Our target is a hydrogenase formation chaperone of the HypC/HybG/HupF family, from a Mycobacterium species. The site combines strands bearing hydrophobic and polar side chains with loops rich in glycine.

The target sequence is: MCLGIPGQVVAMMSGYGGQLVLVDVAGEQRPVNIGMLPDETFDAGDWVIIHMGFVVEKTDARGAAAAMAGLRLMGSGLDEDP

The binder is an antibody Fv, and it starts as: VH: DVQLQESGPSLVKPSQTLSLTCSVTGDSFALEDWSWIRKFPGNRLEYMGYVDPSGGTNYNPSLKSRISITRDTSKNQYYLDLNSVTTEDTATYYCANLSYGYWGQGTLVTVSA VL: DIVLTQSPATLSVTPGNSVSLSCRASQSVKVLLHWYQQKSHESPRLLIKYSTSRASGIPSRFSGSGSGTDFTLSINSVETEDFGMYFCQQLDNLPFTFGGGTKLEIK

Predicted starting complex, target first:
Amino acid sequence: MCLGIPGQVVAMMSGYGGQLVLVDVAGEQRPVNIGMLPDETFDAGDWVIIHMGFVVEKTDARGAAAAMAGLRLMGSGLDEDP
Amino acid sequence: DVQLQESGPSLVKPSQTLSLTCSVTGDSFALEDWSWIRKFPGNRLEYMGYVDPSGGTNYNPSLKSRISITRDTSKNQYYLDLNSVTTEDTATYYCANLSYGYWGQGTLVTVSA
Amino acid sequence: DIVLTQSPATLSVTPGNSVSLSCRASQSVKVLLHWYQQKSHESPRLLIKYSTSRASGIPSRFSGSGSGTDFTLSINSVETEDFGMYFCQQLDNLPFTFGGGTKLEIK
Repeated sequence: MCLGIPGQVVAMMSGYGGQLVLVDVAGEQRPVNIGMLPDETFDAGDWVIIHMGFVVEKTDARGAAAAMAGLRLMGSGLDEDP
Repeated sequence: DVQLQESGPSLVKPSQTLSLTCSVTGDSFALEDWSWIRKFPGNRLEYMGYVDPSGGTNYNPSLKSRISITRDTSKNQYYLDLNSVTTEDTATYYCANLSYGYWGQGTLVTVSA
Repeated sequence: DIVLTQSPATLSVTPGNSVSLSCRASQSVKVLLHWYQQKSHESPRLLIKYSTSRASGIPSRFSGSGSGTDFTLSINSVETEDFGMYFCQQLDNLPFTFGGGTKLEIK
């Protein structure tokens, strides 16, 4: 089972009460909810793990690579959508 | 796929409340923000406001005293109430999810005595 | 409010030629800008999301570029089905304003 999809923050979306960030997921830019991590700050370039449209974890490039490797081990047909 | 459909009266008298319903079907996501937009004669588009999954709202400041956007998650419906309308509120009204670009077909509302 | 200025207001083109449409924001909106097409009696159709990303089902002849305050929608080899209105919208700050539109018409 896919536990989370890695992505990289592109920008804060200022007009959504601080609830959304734009994240690049394998070249596709998507809004993602950050409300599950209210004590975290997000800047462009930050790495995140996404599940069900929410950021569930901040990570780094190494953690994002590990997450992607895990997705490949679970199956090549898994969707990368949050 | 997500589909949005506006419904409500096509004619409203000045000083009354314009009330519209947006019905959402398909792969709708209760966690998505839902907006109302209107298009005036002459092709000017105006953002009106949104309601979020928790029922929180954000409105265009120009409409804040007159607008209410609410939701009924059990019916997958979103509502617009615009109070004290004038003929200048005549427009085509759309509901939309702007983050993903889903728009309803729009409904023309004419405000006329 | 952030003002989006679209130019030109009207653009006449012979099918097969390429065009570029401009949208300028009164302050930076980062990459948070959408482009829409709207034909007569239809709802807006999302073409380009977040400045550069084509929406699902949009032909590759449509492309977007820019960031900050200056944005461009390009249509390579315009087809007869492309005529209509084009709007930009910023999604950075409330209210999420629209540009005044560019009308693309047959020459």

Numbering runs sequentially along each chain, with no antibody scheme. Every structure and binding outcome here comes from a prediction, and none is measured. At each step, a script alters the best design so far, which we call the parent.

## Step 1: Light-chain 32

We begin with light-chain leucine 32 to glutamine, and predicted binding is far worse than the parent's. The leucine rests against the target's Met13 and Leu22, while the variant yields no reliable complex. A polar amide is probably a poor partner for these two greasy side chains. We keep the leucine.

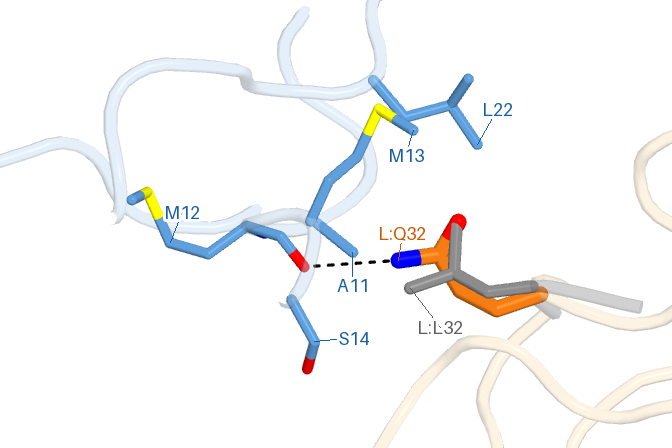
Light-chain leucine 32 to glutamine near the target's Met13 and Leu22, with the old side chain gray, the new one orange and target residues blue. Throughout, dashed lines are the polar contacts of just the one model drawn; the text counts only contacts that most of the models share.

## Step 2: Heavy-chain 30, 31 and 32

Now take heavy-chain alanine 30 to leucine, leucine 31 to serine and glutamate 32 to threonine. Predicted affinity increases over the parent.

None of the old residues touches the target consistently. Of the new ones, only Ser31 in CDR-H1 does, settling against the target's Phe54. Elsewhere, heavy-chain Asp52 gains a hydrogen bond to the target's Gln19, and heavy-chain Tyr100 gains one to the backbone of Pro31. The loop may sit better, but we cannot credit any single substitution. All three go forward.

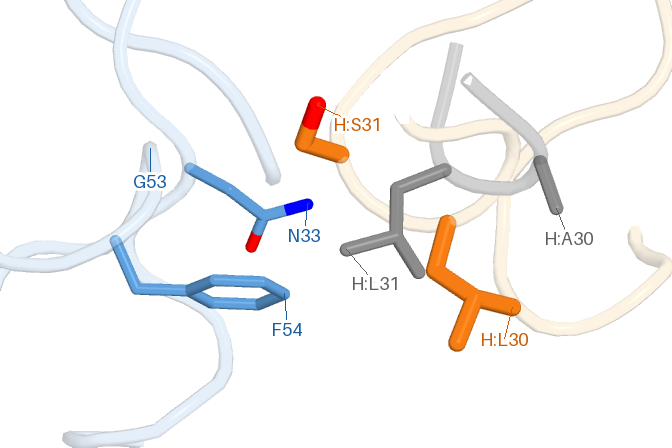
Heavy-chain leucine 31 to serine and alanine 30 to leucine, with the target's Asn33, Gly53 and Phe54.

## Step 3: Light-chain 30 and 92

The variant with light-chain lysine 30 to arginine and aspartate 92 to glutamate is expected to bind less tightly than the parent.

Arginine keeps the lysine's hydrogen bond to the target's Met12 backbone. In CDR-L3, Asp92 holds the target's Ser14 through both side chain and backbone, and pairs its backbone with Gly15. Glutamate retains only the bond from its backbone to Ser14, and some heavy-chain contacts disappear too. Both charges are preserved, so the extra length may be the trouble. The parent stays.

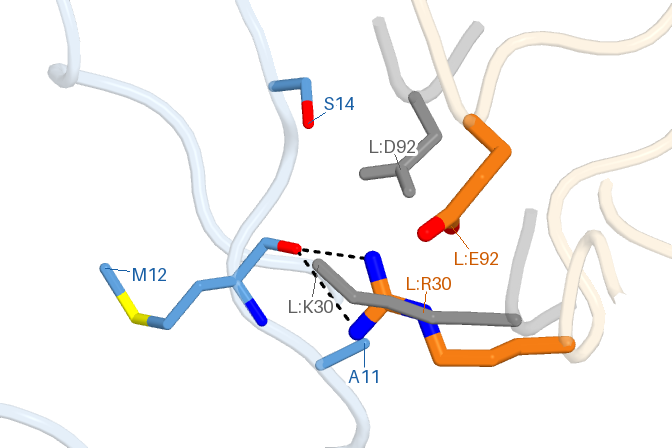
Light-chain lysine 30 to arginine and aspartate 92 to glutamate, with the target's Ala11, Met12 and Ser14.

## Step 4: Heavy-chain 54, light-chain 92

We alter the binder by heavy-chain serine 54 to arginine and light-chain aspartate 92 to tyrosine. Its predicted grip loosens.

Ser54 in CDR-H2 hydrogen-bonds to the target's Gln19, which arginine only grazes, and heavy-chain Asp52 loses its bond there as well. Tyr92 merely brushes the target's Ser14. In both places a bulky residue gives up the bonds of a short polar one, so either could be responsible. We keep neither.

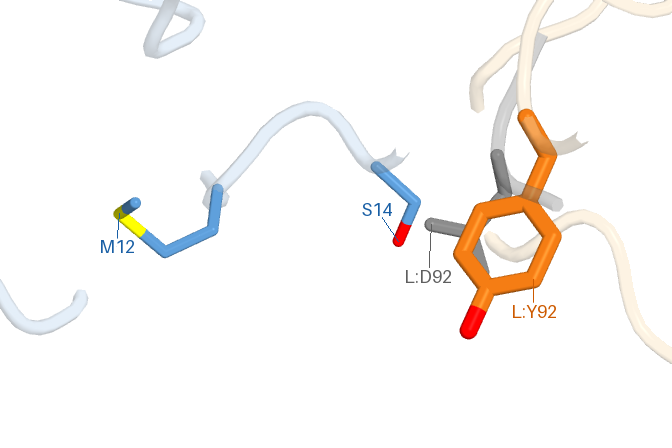
Light-chain aspartate 92 to tyrosine beside the target's Met12 and Ser14.

## Step 5: Light-chain 31, 50 and 96

The likely effect of light-chain valine 31 to leucine, tyrosine 50 to phenylalanine and phenylalanine 96 to tyrosine is far weaker predicted binding.

In the parent, Val31 skims the target's Val10, Leu22 and Gln29. Tyr50 in CDR-L2 lies across Met13, Leu22, Gln29 and Pro31, and Phe96 in CDR-L3 meets Gly15 and Tyr16. The variant has no trustworthy pose, so contacts cannot tell us which of these modest changes matters. We discard the set.

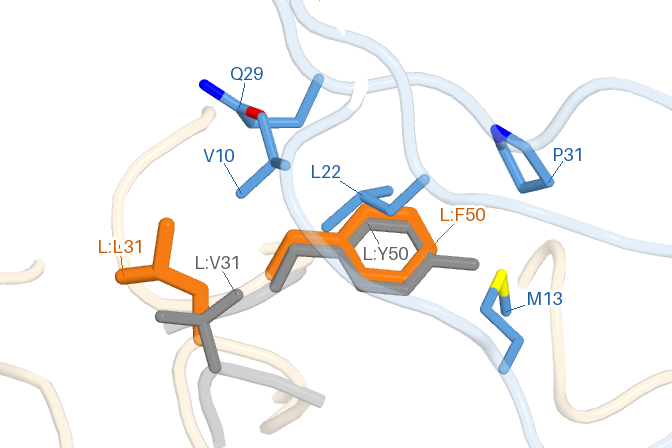
Light-chain tyrosine 50 to phenylalanine and valine 31 to leucine, with the target's Val10, Met13, Leu22, Gln29 and Pro31.

## Step 6: Light-chain 92

After light-chain aspartate 92 to proline, computed binding is far worse than the parent's. The aspartate's bonds to the target's Ser14 and Gly15 give way to an uncertain complex. Proline has neither a polar side chain nor a backbone NH, and it restricts the loop's shape; any of these could disturb the pairing. Aspartate remains.

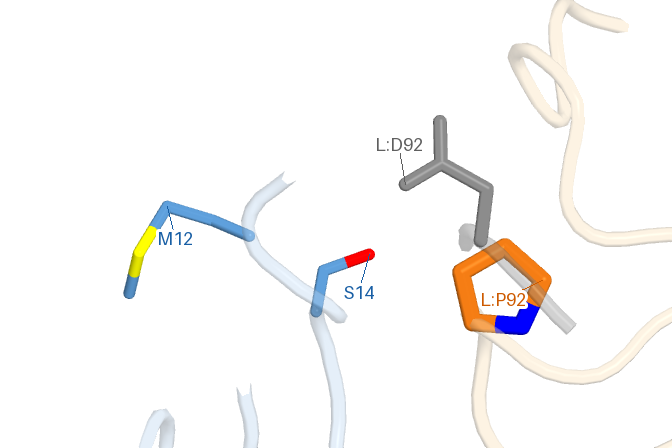
Light-chain aspartate 92 to proline, with the target's Met12 and Ser14.

## Step 7: Light-chain 53

Following light-chain serine 53 to glutamine, modelled affinity increases relative to the parent. This CDR-L2 serine hardly reaches the target's Gln29. Glutamine lies against Glu28 and hydrogen-bonds to the Gln29 backbone. Here a longer polar side chain seems to close a gap at the edge of the interface, and we carry it forward.

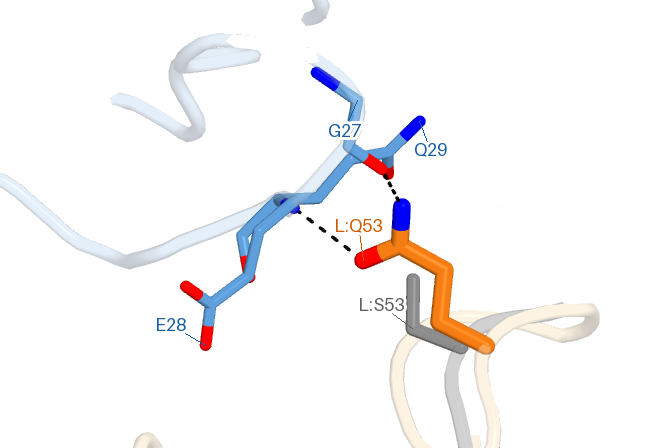
Light-chain serine 53 to glutamine beside the target's Gly27, Glu28 and Gln29.

## Step 8: Heavy-chain 29, light-chain 50

The variant combining heavy-chain phenylalanine 29 to valine with light-chain tyrosine 50 to alanine is predicted to bind far less tightly, and it cannot be placed with confidence.

A methyl group cannot cover the target surface from Met13 to Pro31 as the Tyr50 ring does, which makes that substitution the natural suspect. Phe29 has no stable target contact, but it may support its own loop, so we cannot excuse it. The parent stands.

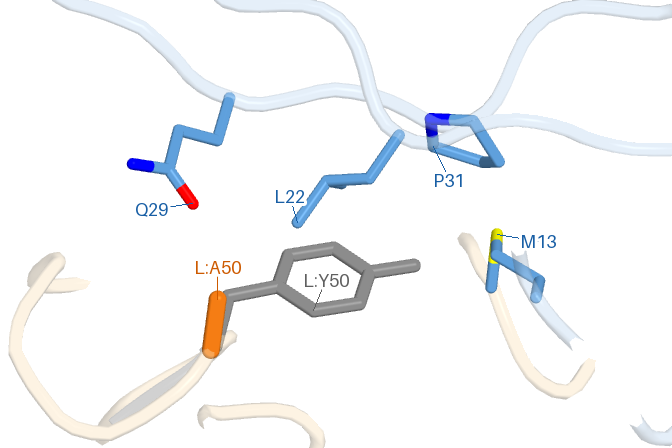
Light-chain tyrosine 50 to alanine, overlaid on the parent's pose, with the target's Met13, Leu22, Gln29 and Pro31.

## Step 9: Heavy-chain 100

Next we change heavy-chain tyrosine 100 to valine, and the modelled grip loosens. This CDR-H3 tyrosine leans on the target's Pro31 and hydrogen-bonds to its backbone, whereas valine makes no lasting contact. Aromatic rings pack well against proline, and valine presumably falls short. We retain tyrosine.

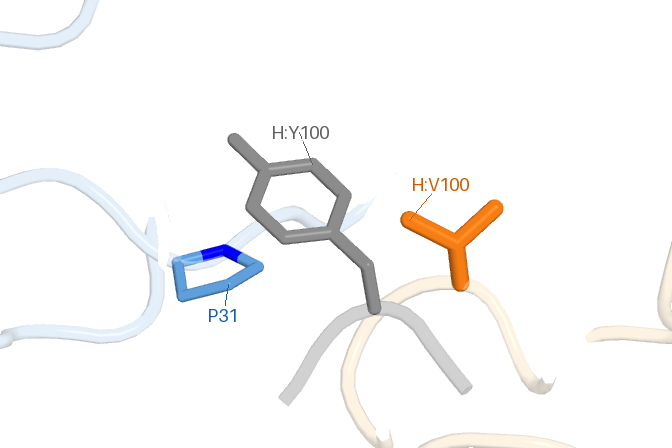
Heavy-chain tyrosine 100 to valine next to the target's Pro31.

## Step 10: Heavy-chain 100, light-chain 50

With heavy-chain tyrosine 100 to isoleucine and light-chain tyrosine 50 to valine, the expected effect is much weaker binding. Both rings touch the target's Pro31 in the parent, and the variant has no dependable pose. Branched hydrophobic side chains apparently cannot replace this pair of broad faces, though we cannot divide the loss between them. Both tyrosines stay.

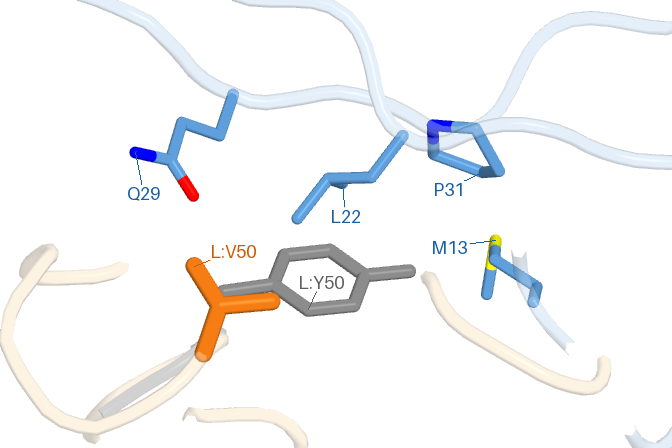
Light-chain tyrosine 50 to valine, overlaid on the parent's pose, with the target's Met13, Leu22, Gln29 and Pro31.

## Step 11: Heavy-chain 31, light-chain 96

After heavy-chain serine 31 to tyrosine and light-chain phenylalanine 96 to threonine, predicted binding is far worse than the parent's.

By now, Ser31 nestles against the target's Gly53 and Phe54 and bonds through its backbone to Asn33. Tyrosine trades all that for contact with Met52. Threonine loses Phe96's hold on the target's Gly15 and Tyr16, and neighboring heavy-chain contacts go too, despite new bonds from CDR-L3. Plausibly one residue is too large and the other too small. Neither is kept.

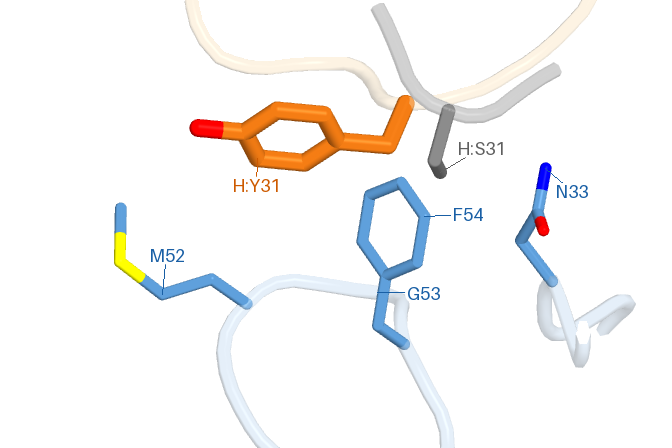
Heavy-chain serine 31 to tyrosine, with the target's Asn33, Met52, Gly53 and Phe54.

## Step 12: Heavy-chain 99, light-chain 96

Following heavy-chain serine 99 to glutamine and light-chain phenylalanine 96 to tyrosine, computed affinity increases over the parent.

In CDR-H3, Ser99 touches the target's Pro31, while glutamine also reaches Leu20. Tyr96 exchanges packing on the target's Gly15 and Tyr16 for a hydrogen bond to the Gly15 backbone. Heavy-chain Asp33 and Tyr50 rearrange to bond with the Tyr16 backbone, although heavy-chain Tyr100 loses its bond to Pro31.

Added reach and a better polar fit may both contribute, and the pair goes forward. Notice that Tyr96 also appeared in step 5, so its effect cannot be read from that group's result.

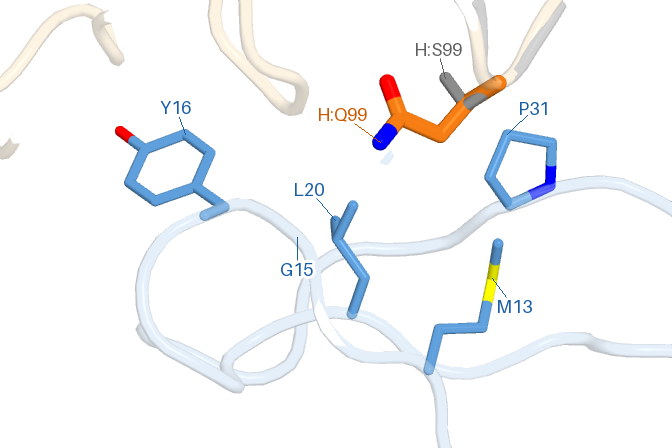
Heavy-chain serine 99 to glutamine, with the target's Met13, Gly15, Tyr16, Leu20 and Pro31.

## Step 13: Heavy-chain 53, light-chain 31 and 92

A variant carrying heavy-chain proline 53 to alanine, light-chain valine 31 to threonine and light-chain aspartate 92 to glycine is expected to bind far less tightly.

In the parent, Pro53 rests on the target's Tyr16, Val31 lightly touches the strands, and the Asp92 backbone bonds to Ser14. No convincing complex emerges for the variant. Removing proline and adding glycine could make both loops floppier, but that is conjecture. We stay with the parent.

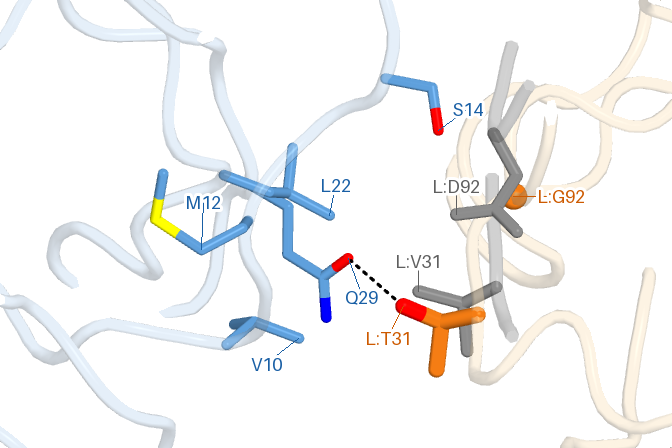
Light-chain valine 31 to threonine and aspartate 92 to glycine, with the target's Val10, Met12, Ser14, Leu22 and Gln29.

## Step 14: Light-chain 32

We apply light-chain leucine 32 to glutamine to the current parent, and the predicted grip loosens greatly. As in step 1, packing on the target's Met13 and Leu22 gives way to an unreliable pose. The gains elsewhere apparently cannot make up for a polar residue on this hydrophobic patch, so leucine stays.

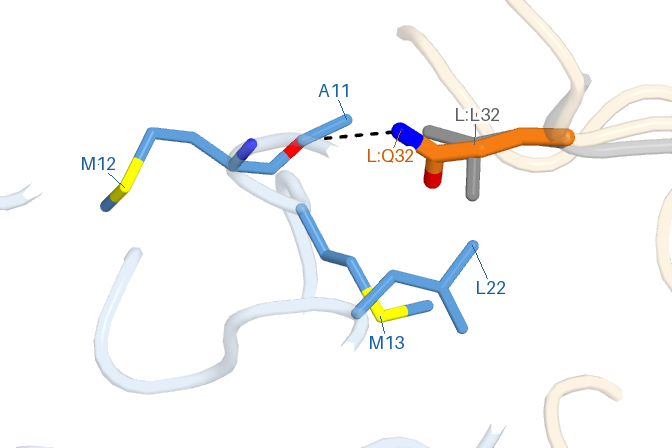
Light-chain leucine 32 to glutamine, with the target's Ala11, Met12, Met13 and Leu22.

## Step 15: Light-chain 50

The likely effect of light-chain tyrosine 50 to tryptophan is predicted binding about as strong as the parent's. Tryptophan covers the same target residues, Met13, Leu22, Gln29 and Pro31. Light-chain Lys30 gains a bond to the target's Met12 backbone and light-chain Leu32 touches Ala11, without clear benefit. A broad aromatic face seems to serve here even without the hydroxyl. We keep tyrosine.

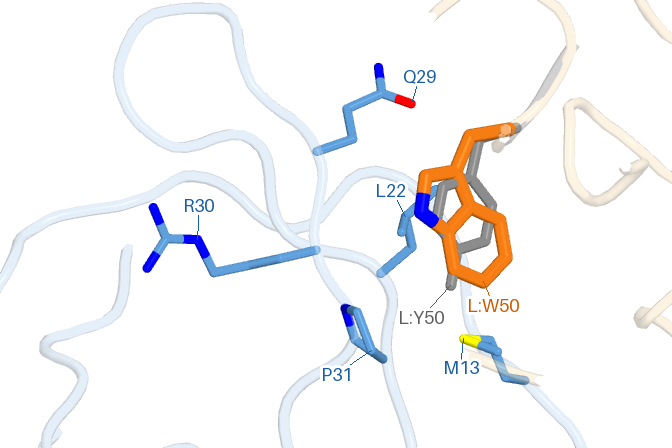
Light-chain tyrosine 50 to tryptophan, with the target's Met13, Leu22, Gln29, Arg30 and Pro31.

## Step 16: Heavy-chain 31, light-chain 94

After heavy-chain serine 31 to glycine and light-chain leucine 94 to methionine, modelled binding is far worse than the parent's.

Glycine keeps the backbone bond to the target's Asn33 but loses the packing on Gly53 and Phe54. Leu94 in CDR-L3 sits against the target's Ser14, which methionine scarcely meets, and light-chain Tyr50 slips off Gln29. These losses may add up, though they do not fully explain so large a drop. Neither substitution is kept.

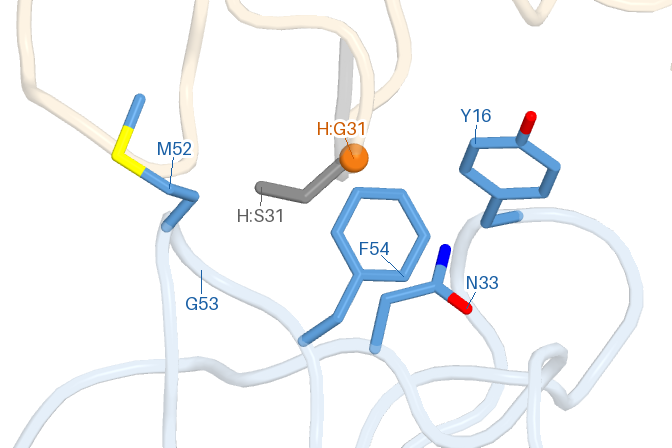
Heavy-chain serine 31 to glycine, with the target's Tyr16, Asn33, Met52, Gly53 and Phe54.

## What this target wants

The best design comes from step 12. It has a confidently modelled interface and is predicted to bind far better than the start. It carries heavy-chain Leu30, Ser31, Thr32 and Gln99, with light-chain Gln53 and Tyr96.

Its sequence is: VH: DVQLQESGPSLVKPSQTLSLTCSVTGDSFLSTDWSWIRKFPGNRLEYMGYVDPSGGTNYNPSLKSRISITRDTSKNQYYLDLNSVTTEDTATYYCANLQYGYWGQGTLVTVSA VL: DIVLTQSPATLSVTPGNSVSLSCRASQSVKVLLHWYQQKSHESPRLLIKYSTQRASGIPSRFSGSGSGTDFTLSINSVETEDFGMYFCQQLDNLPYTFGGGTKLEIK

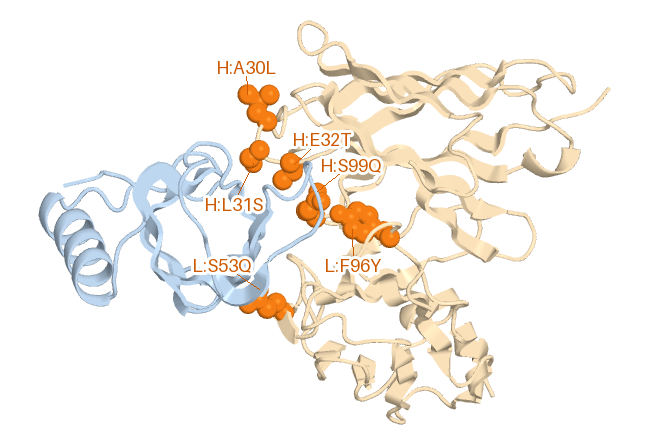
The final complex, with the target pale blue, the binder pale orange and side chains that differ from the start as orange spheres.

On the target's Met13, Leu22 and Pro31, the predictions favor hydrophobic cover: leucine at light-chain 32, tyrosine or tryptophan at light-chain 50, and tyrosine at heavy-chain 100. Heavy-chain Gln99 extends that contact to Leu20.

Along the target's loop from Ser14 to Gly17, they favor hydrogen bonding, much of it to the backbone, from light-chain Asp92 and Tyr96 and heavy-chain Asp33 and Tyr50. Light-chain Leu94 and heavy-chain Pro53 add packing.

At the edges, they favor the reach of light-chain Gln53, alongside the salt bridge from light-chain Lys49 to the target's Glu28. A small serine at heavy-chain 31 seems to suit the target's Gly53 and Phe54, though it is only ever changed in combination.

The clearest things to avoid are glutamine at light-chain 32, proline at light-chain 92 and valine at heavy-chain 100, each predicted to weaken binding on its own. Grouped substitutions also caution against other replacements for light-chain Asp92, and against small side chains at light-chain 50 or 96.